A tyrosine sits on a helix of the Ribonuclease H protein from Dendrobium catenatum, beside a patch of phenylalanines, methionine and leucine with charged residues around its rim. This surface is the target for an 87-residue minibinder. Every structure and every effect on binding described here is computed, not measured.

Target sequence: MPTYLKLNADGSVGISFAGFGGIIRDNVGQVIVAYAGPLSPCKVIFAELMGLLKGLYICNNRGFLNIEIEVDALLLIQIIKNVDVFCPQFFYFIRKICMALPTLNYMINHVFRQGNACVDCLAKHGSRLEEDMEFGTDNLPHILKGFVNLDKIGLPYIRSG

Starting binder: NRREREERRRELEEERRELEIFIEFLERMIRQLERQLEELERSDDDSEPSRAQITILEQAISQNEAELAALRRHRRQISAEIAEVSQ

A model of the two together, with the target as the first chain:
């Protein structure tokens, strides 16, 4: 039975900022890599798509072939399971995701709240960066360590939105 | 008519905005990959895993640079269409 890594990704958009973030963890919740990066101001769905796409690039570049993708956006599930979802506003992102997924052994699950506070925090952090960043367990920002611990012990978090 | 041209212009401008976001993403990705490659090349690790990772990074950079060039050409096409619709 292959060991799957879990990928959670999100975007964050405010009035004058946008960013993306994500986290890849093993089957016991240990952080393998977290990532964050800035975006020009954009719609939230674009930020979410960029967060997912960055995670897929990291998986390919690091050889993480067995991936469980967890998302809370139904549109992303429709894109991945049904290429007939057509919207000109998403064309480039849809093509890149569809090209990246066949190189992986992946599963997609729709989840609420799981990993969401951690990646929302990463996405907000990303909006303040100049460049894309990757973090391991040894350089994870302090605020993220709290969210990672809550996820590992199974405590719920309160969504702000 | 004027309403149709304005709607077309708004569609093109939205498409260009999406394309700009993706272009900027690829530009940052290439810079990140280049930093990772430089770090590996600067090390004196000549092991097979290190050489394999260097090859993966070089291929990723080349593929993303080709895509970036194609997207920049498409951006120029969209900009030209916006100019024509705006006359």
């Amino acid at each position: 039975m292959p060991t799957y890594l879990k990928l959670n990704a999100d975007g964050s958009v405010g009035i004058s900022f946008a960013g993306f973030g994500g986290i890849i963890r093993d089957n016991v919740g240990q952080v393998i890599v977290a990532y964050a990066g800035p975006l020009s101001p954009c719609k939230v769905i674009f930020a979410e798509l960029m967060g997912l796409l960055k995670g897929l690039y990291i998986c390919n570049n690091r050889g993480f072939l067995n991936i469980e993708i967890e998302v809370d956006a139904l549109l992303l599930i429709q894109i991945i399971k049904n290429v007939d979802v057509f919207c000109p506003q998403f064309f480039y992102f849809i093509r890149k995701i569809c090209m990246a997924l066949p190189t992986l052994n992946y599963m997609i699950n729709h989840v609420f709240r799981q990993g969401n506070a951690c990646v929302d925090c990463l996405a907000k952090h990303g909006s303040r960066l100049e460049e894309d960043m990757e973090f391991g367990t040894d350089n994870l920002p302090h605020i993220l360590k709290g969210f990672v611990n809550l996820d590992k012990i199974g405590l719920p978090y309160i969504r702000s939105g | 008519n004027r309403r149709e041209r304005e709607e077309r212009r708004r569609e093109l401008e939205e498409e260009r905005r999406e394309l700009e976001i993706f272009i900027e993403f690829l530009e940052r990705m290439i810079r990140q990959l280049e930093r990772q490659l430089e770090e590996l090349e600067r090390s004196d690790d000549d092991s097979e895993p290190s050489r394999a990772q260097i090859t993966i990074l070089e291929q990723a950079i080349s593929q993303n640079e080709a895509e970036l060039a194609a997207l920049r050409r498409h951006r120029r096409q969209i900009s030209a269409e916006i100019a024509e619709v705006s006359q």

That tyrosine is target Tyr57, and Met29 of the binder's first helix lies against it. On the same binder helix, Phe22 and Phe25 cover the nonpolar patch around target Met50, while the second helix reaches target Tyr92 and Lys96. All swaps are in the binder.

What happens to predicted binding with Glu18Gln/Gln32Asn/Gln53Leu/Glu67Arg? It gets much weaker, and the starting design stays. The mutant cannot be placed reliably on the target, so only the old contacts offer clues. Binder Glu18 lay against target Phe46 and Gln89, and binder Gln32 hydrogen-bonded to target Lys54. Binder Glu67 paired with target Lys96, so arginine there may turn attraction into repulsion.

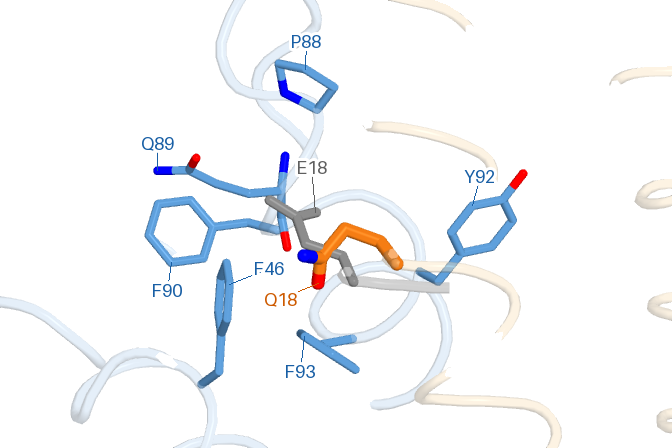
Glu18Gln, with the old side chain gray, the new one orange, and target residues including Phe46, Gln89 and Phe90 blue. In every panel, a dashed line is a polar contact in that particular model; the text goes by what most predictions agree on, which may be fewer bonds.

Is binding gained or reduced with Ala60Ser/Ala70Glu/Leu71Thr? Gained, by a large predicted margin. Each swap gives the second helix a polar contact: Ser60 hydrogen-bonds to target Asn61, Glu70 forms a salt bridge with target Lys96, and Thr71 hydrogen-bonds to target Tyr92, where leucine only packed. Polar partners plausibly suit this rim, though no swap can be credited alone. All three are carried forward in the best design so far.

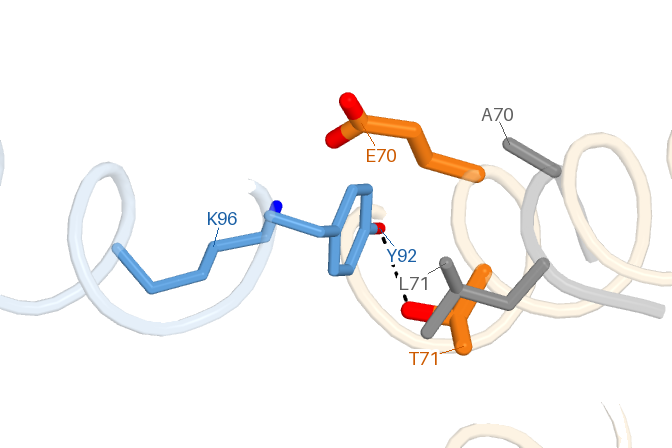
Ala70Glu/Leu71Thr beside target Tyr92 and Lys96.

Tighter or looser binding after Leu19Met/Phe25Tyr/Arg28Asp/Gln36Asn? Far looser in the prediction, with no trustworthy bound arrangement. Binder Arg28 had a salt bridge with target Asp132, which aspartate would tend to repel. Binder Phe25 sat against target Phe20 and Met50, where an added hydroxyl may be costly to bury.

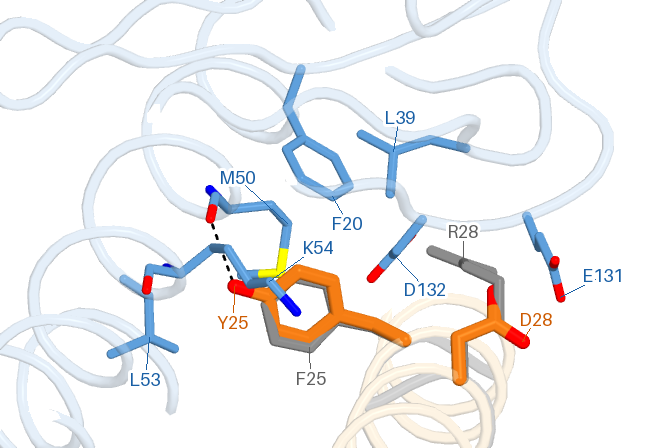
Phe25Tyr/Arg28Asp with target Phe20, Met50, Lys54 and Asp132.

Does Ile21Val/Ile56Phe/Glu70Pro compromise binding? Yes, predicted binding suffers badly. Binder Ile21 rested on target Leu39, Ser40 and Phe46, whereas valine only grazes the surface here. Binder Phe56 keeps the contact with target Asn61. Proline removes the salt bridge from position 70 to target Lys96 and, lacking a backbone NH, probably disturbs the second helix.

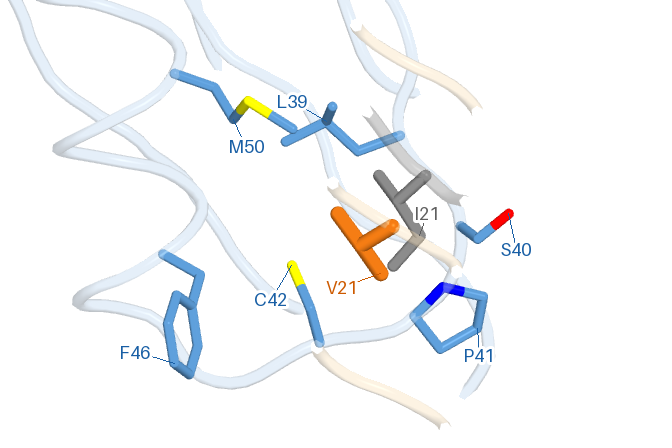
Ile21Val near target Leu39, Ser40 and Phe46.

What happens if we go with Leu19Gly/Ile56Val/Glu67Arg/Glu70Asp? Modelled binding gets weaker. Binder Asp70 still pairs with target Lys96, and Val56 still meets target Asn61, but Arg67 gives up its position's salt bridge and leans on target Tyr57. Glycine also sheds leucine's packing against target Tyr92 and Phe93 and favors helices poorly. Either loss could contribute.

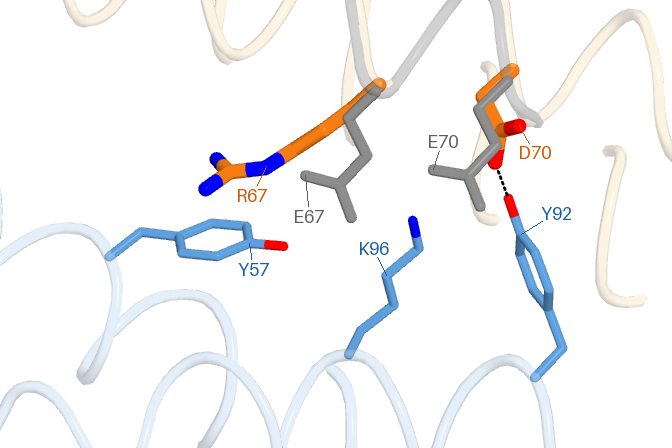
Glu67Arg/Glu70Asp with target Tyr57, Tyr92 and Lys96.

Is binding gained or reduced with Arg17Lys/Leu19Ile/Arg35Thr/Gln36Glu? Reduced, as computed. Binder positions 17 and 35 had little contact to lose, and Ile19 keeps leucine's aromatic partners. The clearest suspect is Gln36Glu, which replaces a hydrogen bond to target Glu134 with two negative charges side by side.

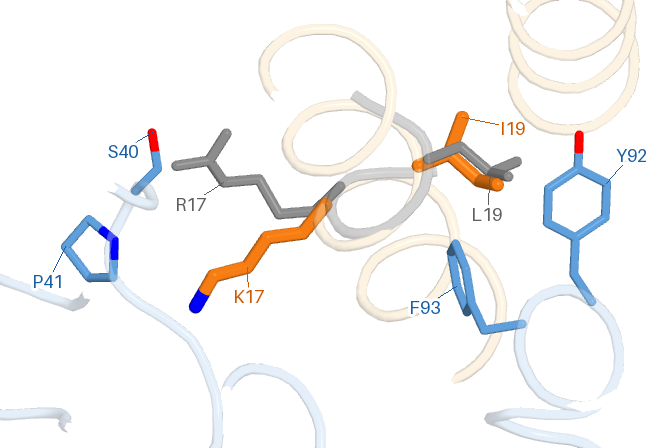
Arg17Lys/Leu19Ile with target Pro41, Tyr92 and Phe93.

Tighter or looser after Glu18Leu/Phe25Trp/Arg28Glu/Gln32Arg? Binding is predicted to be much looser. Binder Leu18 packs among target phenylalanines and Arg32 pairs with target Glu134, but Trp25 loses touch with target Phe20. Binder Glu28 forfeits arginine's hold on target Pro38 and Asp132 and sits near target Glu131. Reversing a charge beside this acidic stretch may outweigh the new contacts.

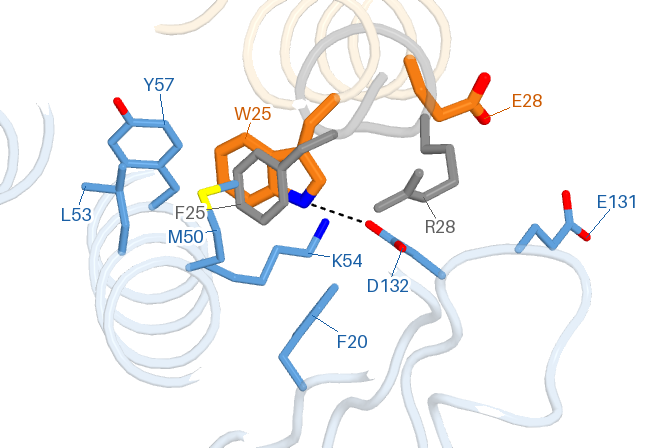
Phe25Trp/Arg28Glu among target Phe20, Met50, Glu131 and Asp132.

Does Leu19Ile/Leu33Ser/Ser60Val compromise binding? Yes, and the predicted loss is large. Binder Ile19 packs much as leucine did, which points toward the other swaps, both at target Asn61. Binder Ser33 no longer reaches that residue, and Val60 touches it without the hydroxyl needed for serine's hydrogen bond.

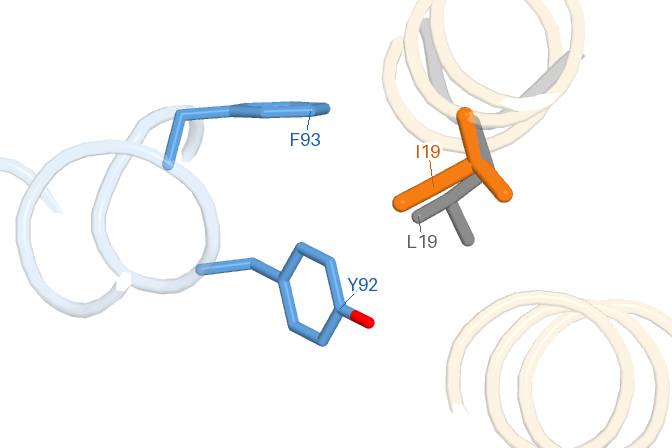
Leu19Ile against target Tyr92 and Phe93.

What happens to binding with Ile21Trp/Leu26Pro/Arg35Lys/Gln53Arg? It is expected to get far weaker. Binder Leu26 hardly met the target, but proline there probably distorts the helix carrying Phe22 and Phe25, and Phe22 does lose contact with target Met50. Binder Trp21 leaves target Phe46 for other neighbors, while Arg53 brings positive charge close to target Arg62. A salt bridge from binder Lys35 to target Glu131 evidently cannot compensate.

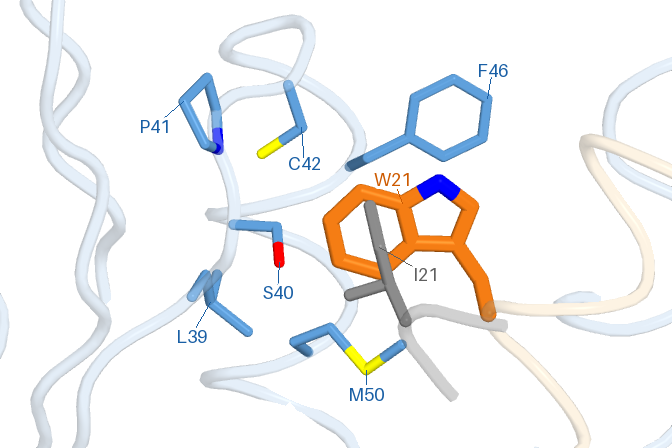
Ile21Trp with target Leu39, Cys42, Phe46 and Met50.

Is binding gained or reduced with Arg17His/Ile21Val/Leu33Trp/Ile56Arg? Gained, according to the prediction. Binder His17 hydrogen-bonds to the backbone of target Pro41, which arginine only brushed. At binder position 33, contact shifts from target Asn61 to Tyr57, ring against ring, and binder Arg56 spans target Asn61 and Gly63. Binder Val21 keeps only target Phe46 and also appeared in a losing mutant, so it may simply be tolerated. All four swaps join the best design so far, in which binder Asn64 also gains a hydrogen bond to target Tyr57.

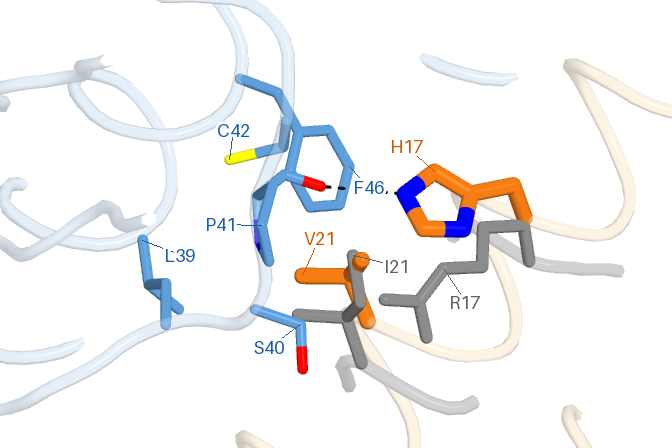
Arg17His/Ile21Val near target Ser40, Pro41 and Phe46.

Tighter or looser binding after Glu18Phe/Val21Phe/Arg28Tyr/Asn64Met? Much looser, as modelled, and no dependable placement emerges. Three new rings may crowd the first helix's binding face, where Glu18 met target Phe90 and Val21 met target Phe46. The swaps also remove the side chains that hydrogen-bonded to target Pro38 and Tyr57.

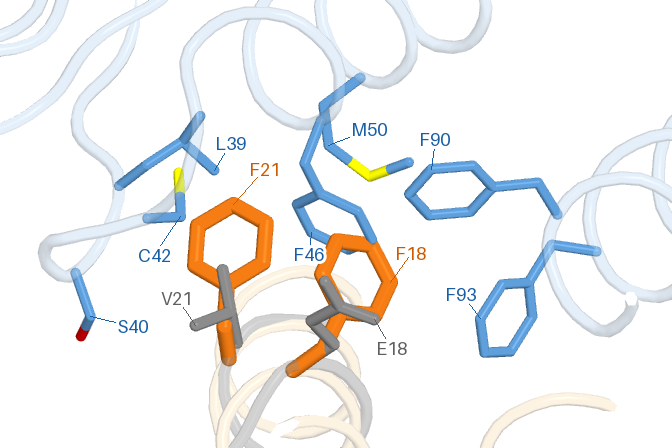
Glu18Phe/Val21Phe laid onto the earlier design's pose, with target Phe46, Met50, Phe90 and Phe93.

Does Glu18Asn/Gln53Tyr/Ala83Glu compromise binding? No, predicted binding is intact, though no better, and the swaps are not kept. Binder position 18 trades target Phe90 for Phe93, and position 83 stays out of contact. Binder Tyr53 settles against target Asn61 and Arg62, which glutamine only skimmed, without an evident net benefit.

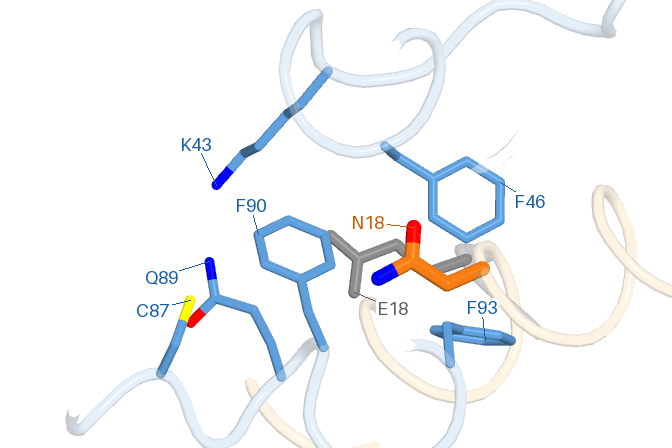
Glu18Asn among target Phe46, Phe90 and Phe93.

What happens if we go with Glu11Gln/Glu15Leu/Glu18Asn? Nothing really; computed binding is roughly unchanged, and the best design so far stands. Binder position 11 has no steady partner, Leu15 meets target Gln89 as glutamate did, and Asn18 moves from target Phe90 to Phe46 and Phe93. None of these glutamates formed a salt bridge, which may be why their charges are dispensable.

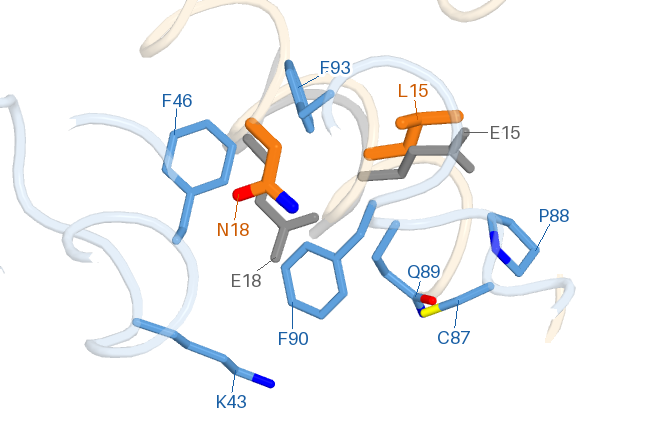
Glu15Leu/Glu18Asn with target Phe46, Gln89 and Phe93.

Is binding gained or reduced with Glu24Gln/Arg28Ser/Glu70Arg? Reduced, the prediction says. Binder Gln24 preserves the hydrogen bond to target Ser40. Binder Ser28 bonds to target Asp132 but lacks arginine's reach to target Pro38. Binder Arg70 finds no partner, and its charge may be unwelcome near target Lys96.

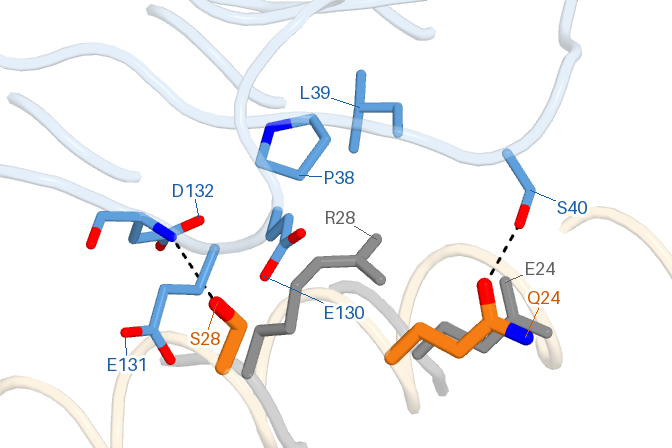
Glu24Gln/Arg28Ser beside target Pro38, Ser40 and Asp132.

Tighter or looser after Glu15Leu/Glu18Arg/Gln63Leu/His74Gln? Neither, really, in predicted binding, so nothing is carried forward. Binder Arg18 stretches across target Phe46, Phe90 and Phe93 and bonds to the backbone of target Gln89, while Gln74 rests on target Tyr92. Losses may offset this: binder Leu15 leaves target Gln89, and Asn64 drops its bond to target Tyr57.

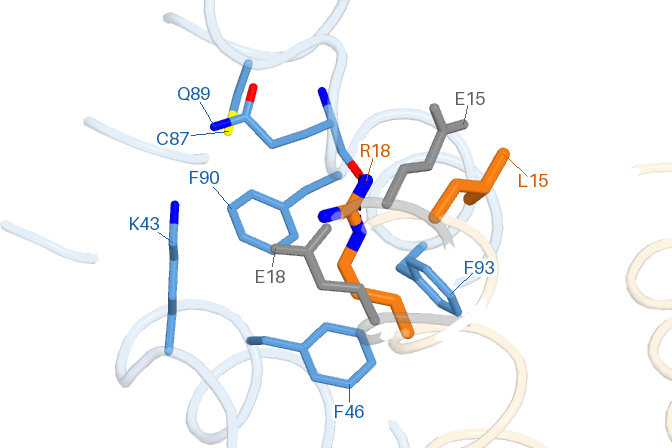
Glu15Leu/Glu18Arg with target Phe46, Gln89, Phe90 and Phe93.

Does His17Pro/Arg28Ser/Arg31Ile compromise binding? Yes, modelled binding weakens. Each swap removes a polar link from the first helix: respectively, the hydrogen bonds to the backbone of target Pro41 and Pro38, and the salt bridge to target Glu131. Proline may strain the helix too, so the cost cannot be pinned on one position.

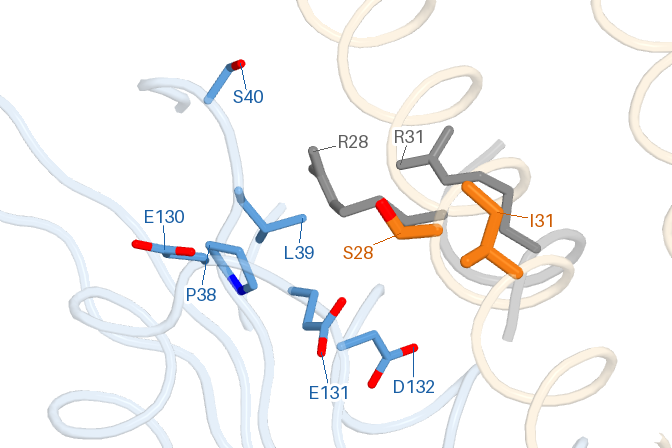
Arg28Ser/Arg31Ile near target Pro38, Glu131 and Asp132.

What happens to binding with Gln32Gly/Gln53Tyr/Glu67Asp? It is predicted to stay about the same, and the mutant is set aside. Glycine erases glutamine's hydrogen bonds to target Lys54 and Asp132, and binder Arg28 loses its bond to target Pro38. Either those bonds are worth little here, or they are balanced by binder Asp67 gaining a salt bridge with target Lys96 and Tyr53 covering target Asn61 and Arg62.

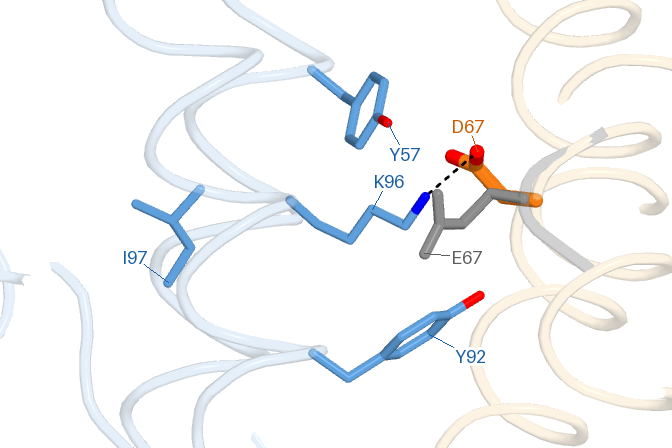
Glu67Asp with target Tyr57, Tyr92 and Lys96.

Is binding gained or reduced with Leu19Tyr/Asn64Phe/His74Tyr? Neither; the prediction is about level, and the swaps are not kept. Both new tyrosines lie against target Tyr92, where their predecessors made little or no contact. Binder Phe64 still meets target Tyr57 but without a hydrogen bond. The contacts do not clearly explain why the added packing brings no gain.

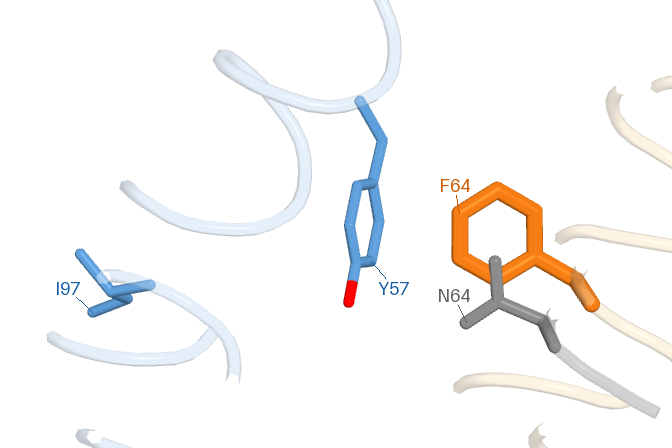
Asn64Phe beside target Tyr57 and Ile97.

The best design overall combines Ala60Ser/Ala70Glu/Leu71Thr with Arg17His/Ile21Val/Leu33Trp/Ile56Arg. It is predicted to bind far better than the start, through a confidently modelled interface.

Final binder: NRREREERRRELEEERHELEVFIEFLERMIRQWERQLEELERSDDDSEPSRAQITRLEQSISQNEAELAETRRHRRQISAEIAEVSQ

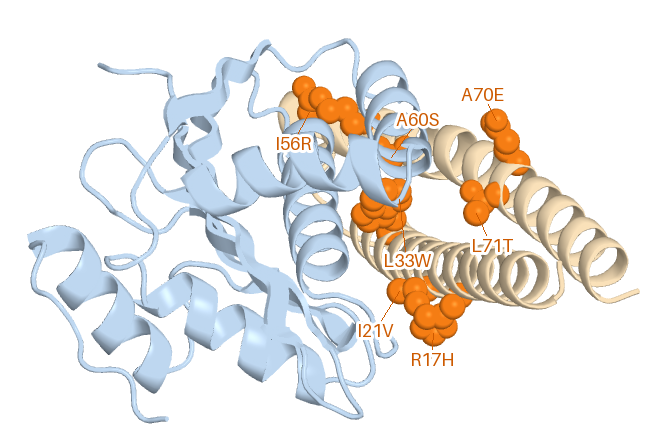
The whole final complex, with the target pale blue, the binder pale orange, and side chains that differ from the start as orange spheres.

The predictions favor a binder whose first helix lays a nonpolar face on the target's central patch: Val21 on target Phe46, Phe22 and Phe25 around target Met50, and Met29 and Trp33 on target Tyr57. Around that core they favor matched polar groups. Binder Arg28, Arg31 and neutral Gln36 face the acidic stretch from target Glu131 to Glu134, while binder His17 and Glu24 hydrogen-bond to the target loop at Pro41 and Ser40. Every mutant that replaces Arg28 fares worse, although each carries other swaps too. On the second helix, the favored pattern has Arg56 and a small hydrogen-bonding Ser60 at target Asn61, with acidic side chains at positions 67 and 70 toward target Lys96.

The predictions argue against acids facing the target's acidic stretch, arginines near target Lys96, prolines within either helix, aromatic rings at binder position 21, and rings larger than phenylalanine at position 25, all inferred from swaps made in groups. Extra packing at the edges, from binder positions 18, 53 or 74, comes with no predicted gain in these mutants.